# Nanobody contacts on a YdeI/OmpD-associated protein

A lone tryptophan on a β-strand marks this binding site on a bacterial YdeI/OmpD-associated family protein. The site also takes in a helix, further strands and lysine-bearing loops. All structures and binding effects described here came from computation rather than measurement.

Target: MMTIYKFQAELEIIGINPFVALPIDILQHIFIDSGRKKSPIAICGQVNGNDYKQNLMFFKGNWRLYVNTTMLKNSPKRIGELVDFTIAYDLEPRMVKQPQVLSEALAKNLEAKEVFEQLTASKQLEINRYIARLKTDEAIERNVARAIGFLLGKNRFVGRDKP

Starting nanobody: QVQLQESGGGLVQAGGSLRLSCTTSGFTSSNAEISWFRQAPGEEREFVGAILVLTDIEYYADSVKGRFTISRDNAKNTFYLQMNSLKTEDTAVYYCAAQAQVYVGGTVVRIKWYWGQGTQVTVSS

Predicted starting complex, target first:
Amino acid sequence: MMTIYKFQAELEIIGINPFVALPIDILQHIFIDSGRKKSPIAICGQVNGNDYKQNLMFFKGNWRLYVNTTMLKNSPKRIGELVDFTIAYDLEPRMVKQPQVLSEALAKNLEAKEVFEQLTASKQLEINRYIARLKTDEAIERNVARAIGFLLGKNRFVGRDKP
Amino acid sequence: QVQLQESGGGLVQAGGSLRLSCTTSGFTSSNAEISWFRQAPGEEREFVGAILVLTDIEYYADSVKGRFTISRDNAKNTFYLQMNSLKTEDTAVYYCAAQAQVYVGGTVVRIKWYWGQGTQVTVSS
Repeated sequence: MMTIYKFQAELEIIGINPFVALPIDILQHIFIDSGRKKSPIAICGQVNGNDYKQNLMFFKGNWRLYVNTTMLKNSPKRIGELVDFTIAYDLEPRMVKQPQVLSEALAKNLEAKEVFEQLTASKQLEINRYIARLKTDEAIERNVARAIGFLLGKNRFVGRDKP
Repeated sequence: QVQLQESGGGLVQAGGSLRLSCTTSGFTSSNAEISWFRQAPGEEREFVGAILVLTDIEYYADSVKGRFTISRDNAKNTFYLQMNSLKTEDTAVYYCAAQAQVYVGGTVVRIKWYWGQGTQVTVSS
């Protein structure tokens, strides 16, 4: 479940590209929720009540939410307007179906399952994606066992020392 | 108003280390970000790294990640850029900058940037 943040911002323009700046406290929440601190960061929400999907972009020290005409009709002609946003980290472009062998292993180890469920969505995705890429039953079984050990604090996995 | 002053620049050999300081004053308690930029002669100003003041979350340009670290001392209103494993391409004037948001009724109306005067870092081979 993603956290939804609300803000209002003045529509600005750089070159021919309308954009808004994010409140810094919302930016830090997006960094935490996504586990990312580099653009692009996939986000979604509503602009004046209408759904959008977009990327947060970083350019020369500035984080920007670009506001194209699909998001806001006639946006280049509306500079200076105060616009209402909701924003959340968007998992949908990155979602991977959890592999059956991993789901079964978590069902058999409630301690590991509880740790997994407390992970951020980004960390859950790392584990699911890594297992999903494996090509053989042997590799899947081996790395599911490693994933369980990692969740229990016994070994490294996916480049991390602990969950 | 908001003022930033860099210090600690100088000449250092490649592979060496240097710590820059950015002393801040006039800074409000609003949401803010302290950033380091650099500019070599004839080049555009380049982002180096930043720290979000409320949470100490840091992020860096790829060219310096793993070598440079931002830290702070709240008692001294000072931010630091620790530069390790320096390379000749790190030669530049380093600037401390602050991004502070202008709020009206909890709404972001405008972003304002404040810049220091810069401090020279020269890395010799």

Numbering runs sequentially along each chain, not by an antibody scheme. All edits were made in the nanobody, and each candidate was compared with its parent sequence, the best design up to that point.

## CDR3 and CDR1 at the helix start and nearby strand

The first candidate combined Asn31→Met in CDR1 with Tyr103→Ile in CDR3, and predicted binding was greatly reduced. Asn31 had rested against target Ile24 and Asp25, while Tyr103 had grazed target Pro23 and Ile24. The candidate could not be placed reliably, and neither edit could be blamed alone.

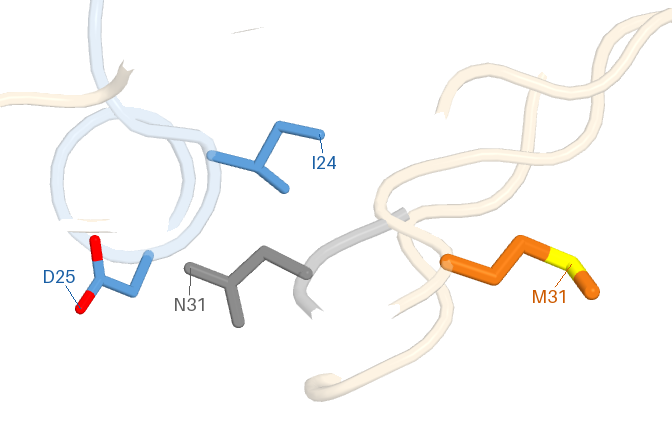
Asn31→Met is overlaid on the earlier pose, with the old side chain gray, the new one orange and target Ile24 and Asp25 blue. These views use one predicted model apiece and draw its polar contacts as dashes; the text follows the consensus of the predictions, so the two can differ.

With Gln101→Lys and Trp113→Ser in CDR3, the modelled interface deteriorated sharply. Gln101 had hydrogen-bonded to the backbone of target Leu22 and Ile24, and Trp113 to target Asn62. Losing either attachment may have mattered, but no dependable pose emerged to show it.

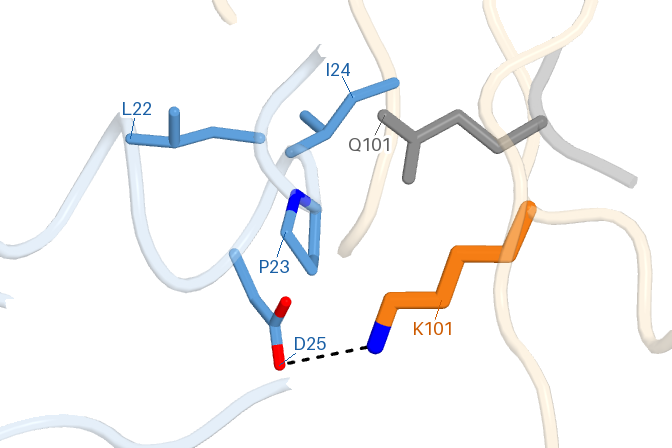
Gln101→Lys is shown with target Leu22, Pro23, Ile24 and Asp25.

Val109→Gly in CDR3 was predicted to be neutral and was not kept. Valine had only brushed target Glu10, and glycine brushed Glu10 and Glu12, so there was apparently little side-chain contact to lose.

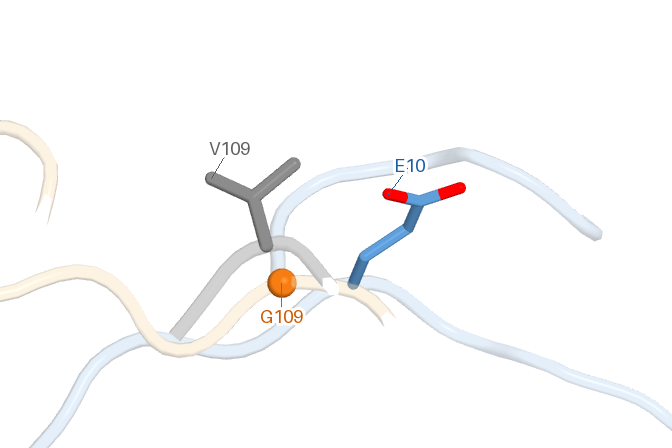
Val109→Gly appears beside target Glu10.

After Gln101→Leu alone, predicted affinity decreased steeply, and the pose became uncertain. Leucine is close to glutamine in size and could in principle still lie against target Pro23 and Ile24, but its side chain cannot form hydrogen bonds. The target backbone at the start of this helix probably needed a polar partner.

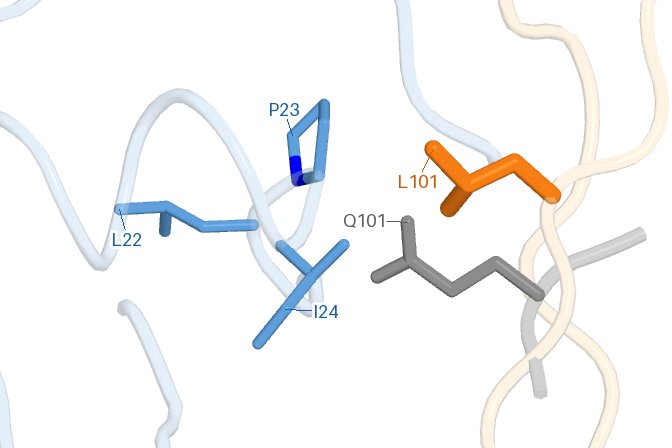
Gln101→Leu is drawn with target Leu22, Pro23 and Ile24.

Thr107→Asn in CDR3 made the modelled interaction weaker. Threonine had lain against target Gln8 and hydrogen-bonded to it. Asparagine can also form hydrogen bonds, and without a trustworthy pose the loss went unexplained.

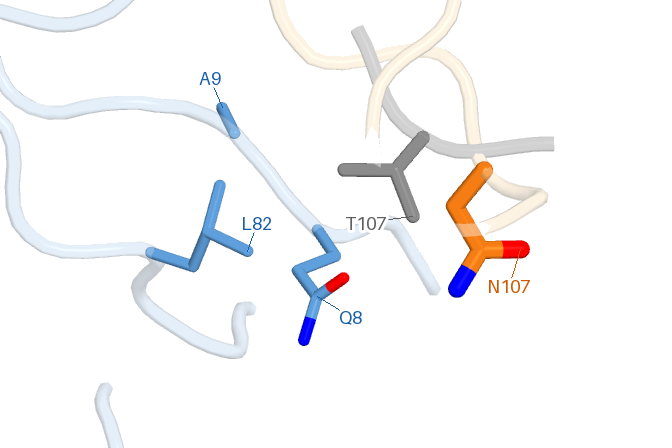
Thr107→Asn is shown near target Gln8, Ala9 and Leu82.

With Gln99→Lys in CDR3, the modelled interface improved greatly. Glutamine had made only glancing contact with target Ile24, Gly61 and Asn62, whereas lysine packed against Ile24 and hydrogen-bonded to the Gly61 backbone. Its long hydrocarbon stem and terminal amine plausibly suited a space between a nonpolar side chain and a backbone carbonyl. Elsewhere, binder Thr55 gained a backbone hydrogen bond to target Gln28, and binder Lys65 no longer sat near the like-charged target Lys38. This candidate became the parent sequence.

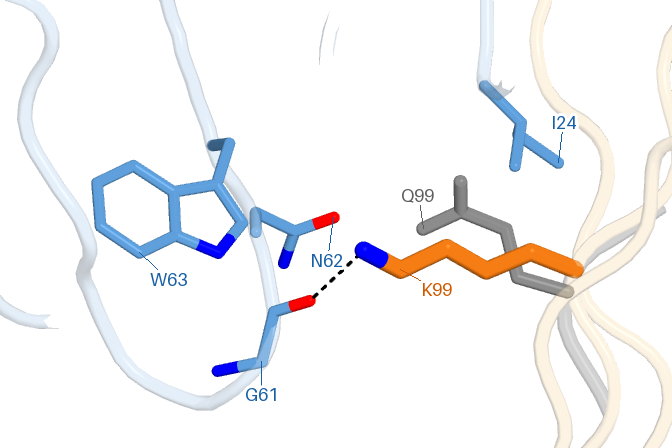
Gln99→Lys appears among target Ile24, Gly61, Asn62 and Trp63.

The CDR3 pair Thr107→Leu and Ile111→Tyr was predicted to be deleterious. Leucine gave up the hydrogen bond to target Gln8. Tyrosine kept isoleucine's contacts with target Ala21 and Ile24 and added hydrogen bonds to the Leu22 and Ile24 backbone. Either the loss at Gln8 or the cost of fitting a larger ring may have outweighed those gains.

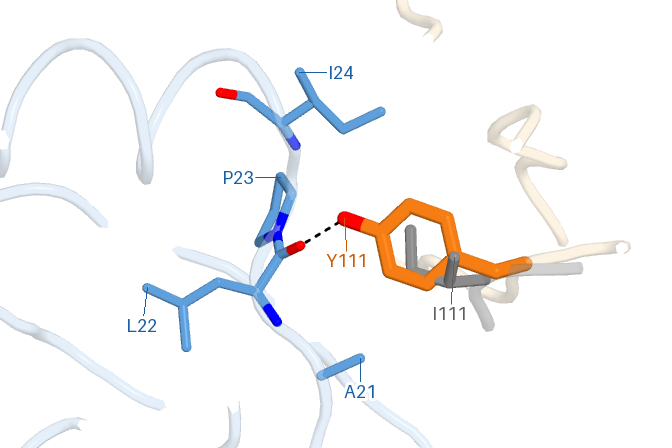
Ile111→Tyr is drawn with target Ala21, Leu22, Pro23 and Ile24.

When Ala100→Val and Val108→Arg were made together in CDR3, predicted affinity increased. Val108 had by then only skimmed target Gln8 and Ala9, while arginine formed a salt bridge with target Glu10 and lay against Leu82. Val100 just reached target Ile24, where alanine had made no lasting contact. The charge pair seemed the likelier cause, though it was not tested alone. Both edits were carried forward, despite lost hydrogen bonds from binder Thr55 and Thr107.

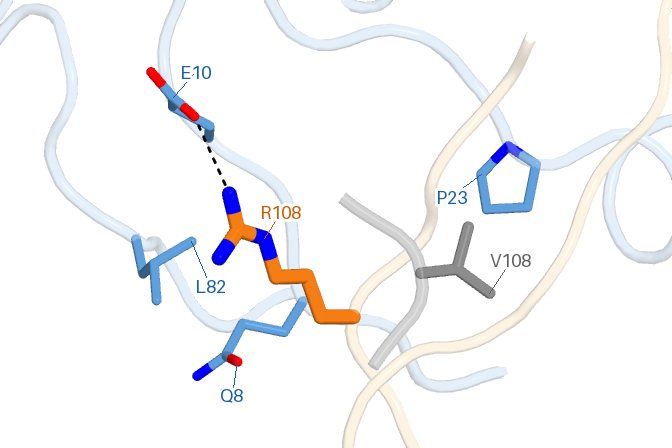
Val108→Arg is shown with target Gln8, Glu10, Pro23 and Leu82.

Gln101→Tyr left the modelled interaction much weaker. In this parent sequence, glutamine had hydrogen-bonded to target Asp25 and the Ile24 backbone, besides touching Pro23 and Ile24. Tyrosine retained only the packing against Ile24, and new contacts from binder Asn31, Leu52 and Tyr103 did not compensate. The rigid ring probably could not put its hydroxyl where the amide had been.

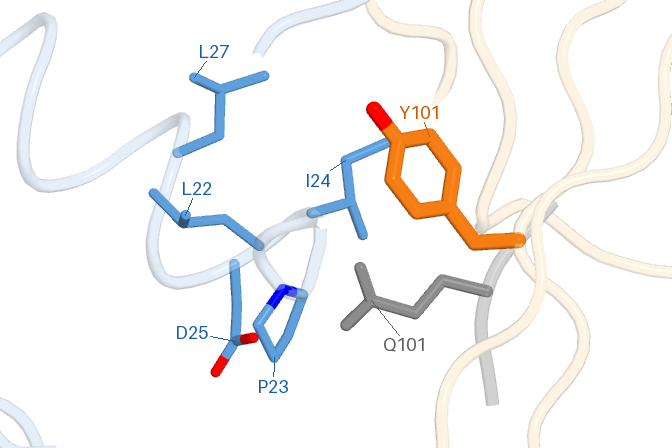
Gln101→Tyr appears with target Leu22, Pro23, Ile24, Asp25 and Leu27.

## CDR2 along the helix and position 107 at the strand

Asn31→Tyr in CDR1 with Leu54→Gln in CDR2 was predicted to be strongly deleterious. Asn31 had only lightly touched target Ile24 and Asp25, as Leu54 had target Gln28. No reliable pose was obtained, and such marginal contacts did not explain so large a loss.

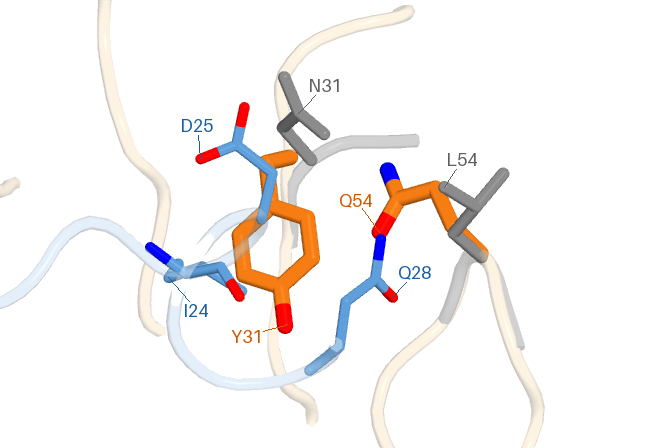
Asn31→Tyr and Leu54→Gln are overlaid on the earlier pose beside target Ile24, Asp25 and Gln28.

With Tyr59→Met in CDR2 and Thr107→Ser, the modelled interface deteriorated severely. Tyr59 had nestled among target Phe31, Lys37, Phe58 and Trp63, hydrogen-bonding to that tryptophan. Methionine, lacking ring and hydroxyl, kept only packing with Phe31 and Trp63. Serine lost the main-chain pairing with target Gln8, and the salt bridge from binder Asp62 to target Lys38 also disappeared. A poorer fit in the aromatic cluster was a plausible cause, though the edits were not separated.

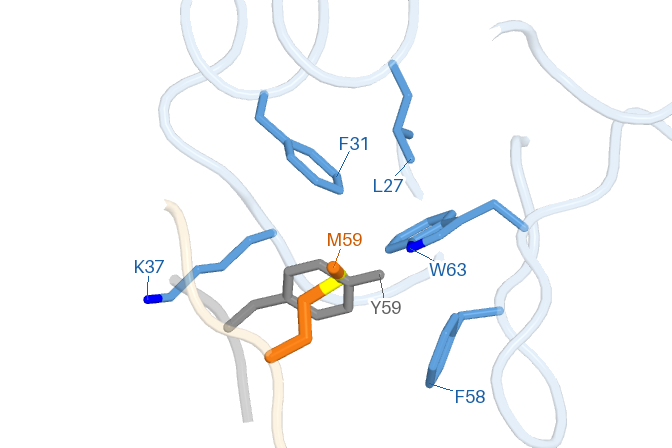
Tyr59→Met is drawn among target Leu27, Phe31, Lys37, Phe58 and Trp63.

Leu54→Tyr with Thr107→Trp left predicted binding essentially unchanged. Position 54 still only grazed target Gln28. Tryptophan preserved the main-chain bond to target Gln8 and spread over Lys6, Phe7, Gln8 and Asp84. The broader contact brought no net gain, and neither edit was kept.

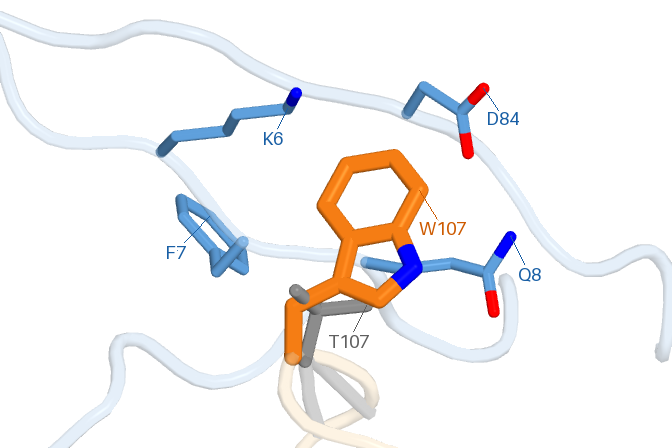
Thr107→Trp is shown with target Lys6, Phe7, Gln8 and Asp84.

## The base of CDR3 and the target's Gly61 loop

Ile111→Gln together with Trp113→Arg was predicted to be beneficial. Both old side chains had been only loosely engaged in this parent sequence. Gln111 now hydrogen-bonded to the backbone of target Leu22, and Arg113 to target Asn62 and the Gly61 backbone, which binder Lys99 released. Flexible hydrogen-bond donors seemed to suit these polar groups, and the pair entered the parent sequence with shared credit.

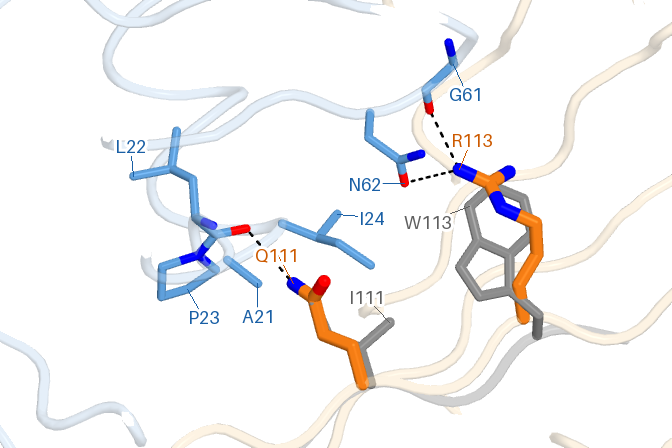
Ile111→Gln and Trp113→Arg appear with target Ala21 through Ile24, Gly61 and Asn62.

Following Lys99→Gln and Arg113→Asn, predicted affinity decreased sharply. Gln99 bonded to the target Gly61 backbone but lacked lysine's packing against Ile24, and the shorter Asn113 held no stable contact. Binder Thr107 and Val109 also lost their main-chain bonds to target Gln8, suggesting a disturbance along CDR3. The result agreed with the earlier preference for lysine at 99.

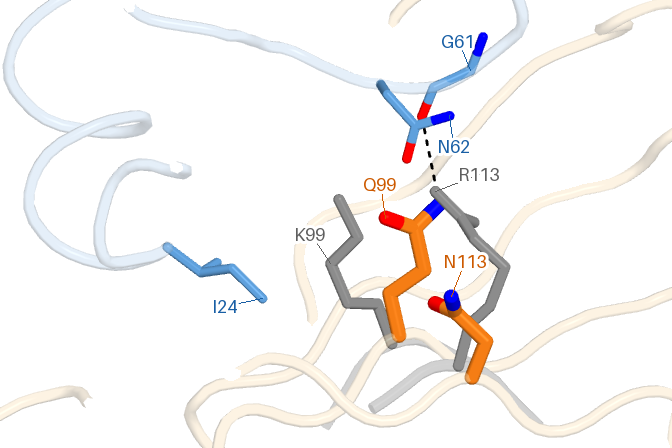
Lys99→Gln and Arg113→Asn are drawn with target Ile24, Gly61 and Asn62.

## The helix flank and the return leg of CDR3

Thr55→Tyr in CDR2 was predicted to be neutral and was not adopted. Threonine had touched and hydrogen-bonded to target Gln28. Tyrosine made a backbone hydrogen bond there instead and extended the packing to target His29 and Ile32, so this flank appeared to accept bulk without rewarding it.

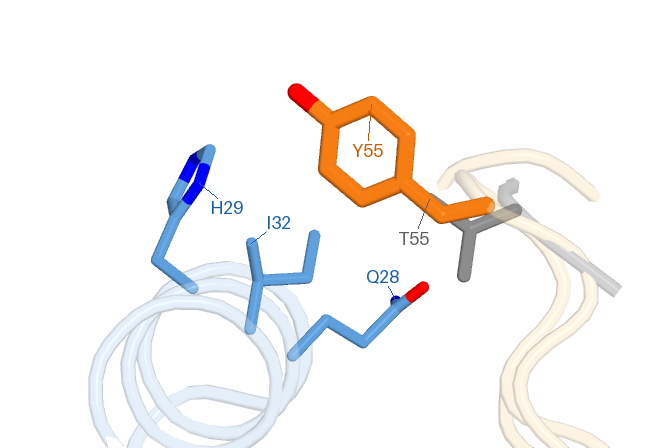
Thr55→Tyr is shown beside target Gln28, His29 and Ile32.

With Asn31→Pro and the CDR3 edit Arg110→Trp, predicted binding was about the same, and the parent sequence stood. Proline lost a hydrogen bond to the target Asp25 backbone, perhaps offset by binder Ala32 settling against target Ile24. Neither residue at 110 engaged the target consistently.

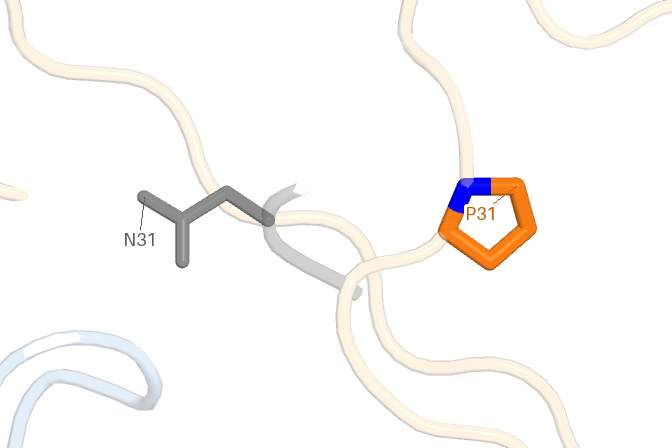
Asn31→Pro is shown with the old binder overlaid on the new pose and no target residue near enough to draw.

Gln101→Asn with Arg113→His also left the modelled interaction about as strong as before. Asparagine reproduced glutamine's contacts with target Pro23, Ile24 and Asp25, supporting the idea that the amide mattered. Histidine only brushed target Asn62, but binder Lys99 moved from target Ile24 to the Gly61 backbone, possibly covering for arginine. The pair was not retained.

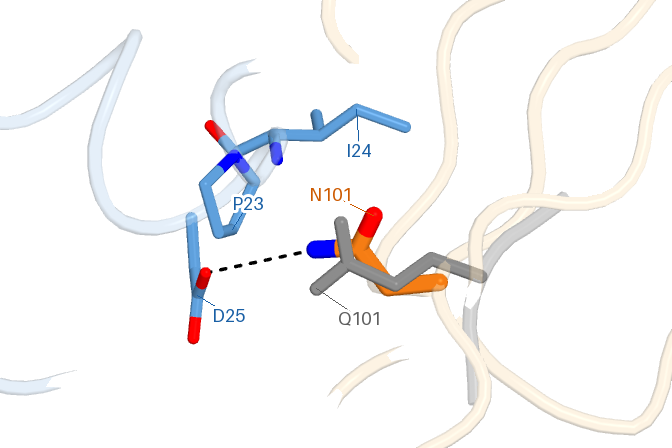
Gln101→Asn appears with target Pro23, Ile24 and Asp25.

Thr55→Gln with Arg113→Asp greatly reduced predicted binding. Gln55 stayed against target Gln28 with a backbone hydrogen bond, whereas Asp113 lost hold of target Gly61 and Asn62. Binder Lys99 again switched to Gly61, but this time binder Gln101 lost its bond to target Asp25, and Val109 its bond to target Gln8. Aspartate cannot donate a hydrogen bond to a carbonyl and may have unsettled CDR3, although its effect was not isolated.

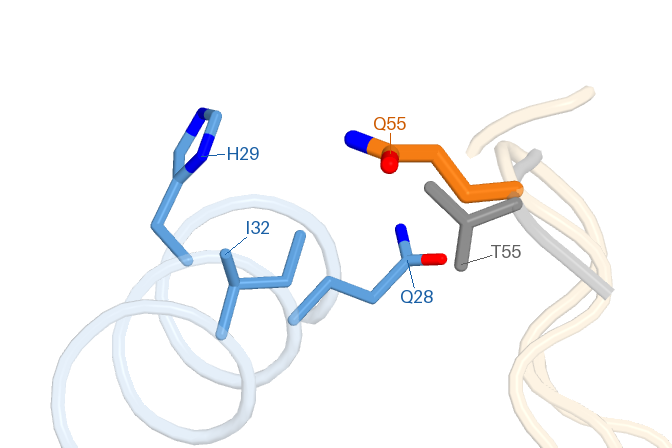
Thr55→Gln is drawn with target Gln28, His29 and Ile32.

## The whole interface

The best design carried Gln99→Lys, Ala100→Val, Val108→Arg, Ile111→Gln and Trp113→Arg. Its predicted binding was greatly improved over the start, and its interface was modelled with confidence.

Final nanobody: QVQLQESGGGLVQAGGSLRLSCTTSGFTSSNAEISWFRQAPGEEREFVGAILVLTDIEYYADSVKGRFTISRDNAKNTFYLQMNSLKTEDTAVYYCAAKVQVYVGGTRVRQKRYWGQGTQVTVSS

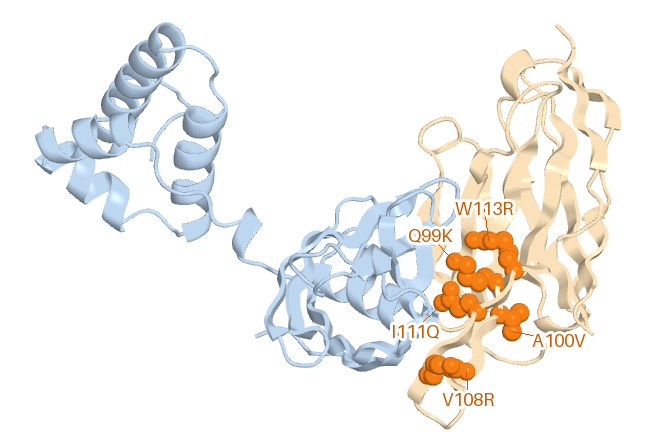
The final complex shows the target in pale blue, the binder in pale orange and side chains changed from the start as orange spheres.

The predictions favored a CDR3 that offered hydrogen bonds to the target backbone. The clearest preferences were lysine at binder position 99, between target Ile24 and Gly61, and an amide at 101, at the start of the helix. Gln111 with Arg113 was favored as a pair, as was Val100 with Arg108, although in the final model Arg108 rested on target Leu82 without the Glu10 salt bridge. Binder positions 107 and 109 held target Gln8 through their main chains.

Outside CDR3, the models favored keeping Tyr59 in the aromatic cluster around target Trp63. Other binder contacts were present but never edited: nonpolar Leu52 and Ile57 against the helix, framework Phe37 and Phe47 over target Gly61, and acidic Glu44 and Asp62 opposite target Lys60 and Lys38.

The predictions argued against leucine or tyrosine at 101 and asparagine at 107. On the weaker evidence of paired edits, they also disfavored methionine at 59, lysine at 101, and serine, asparagine or aspartate at 113. Adding aromatic bulk at 54, 55, 107 or 110 brought no predicted benefit in the candidates tried.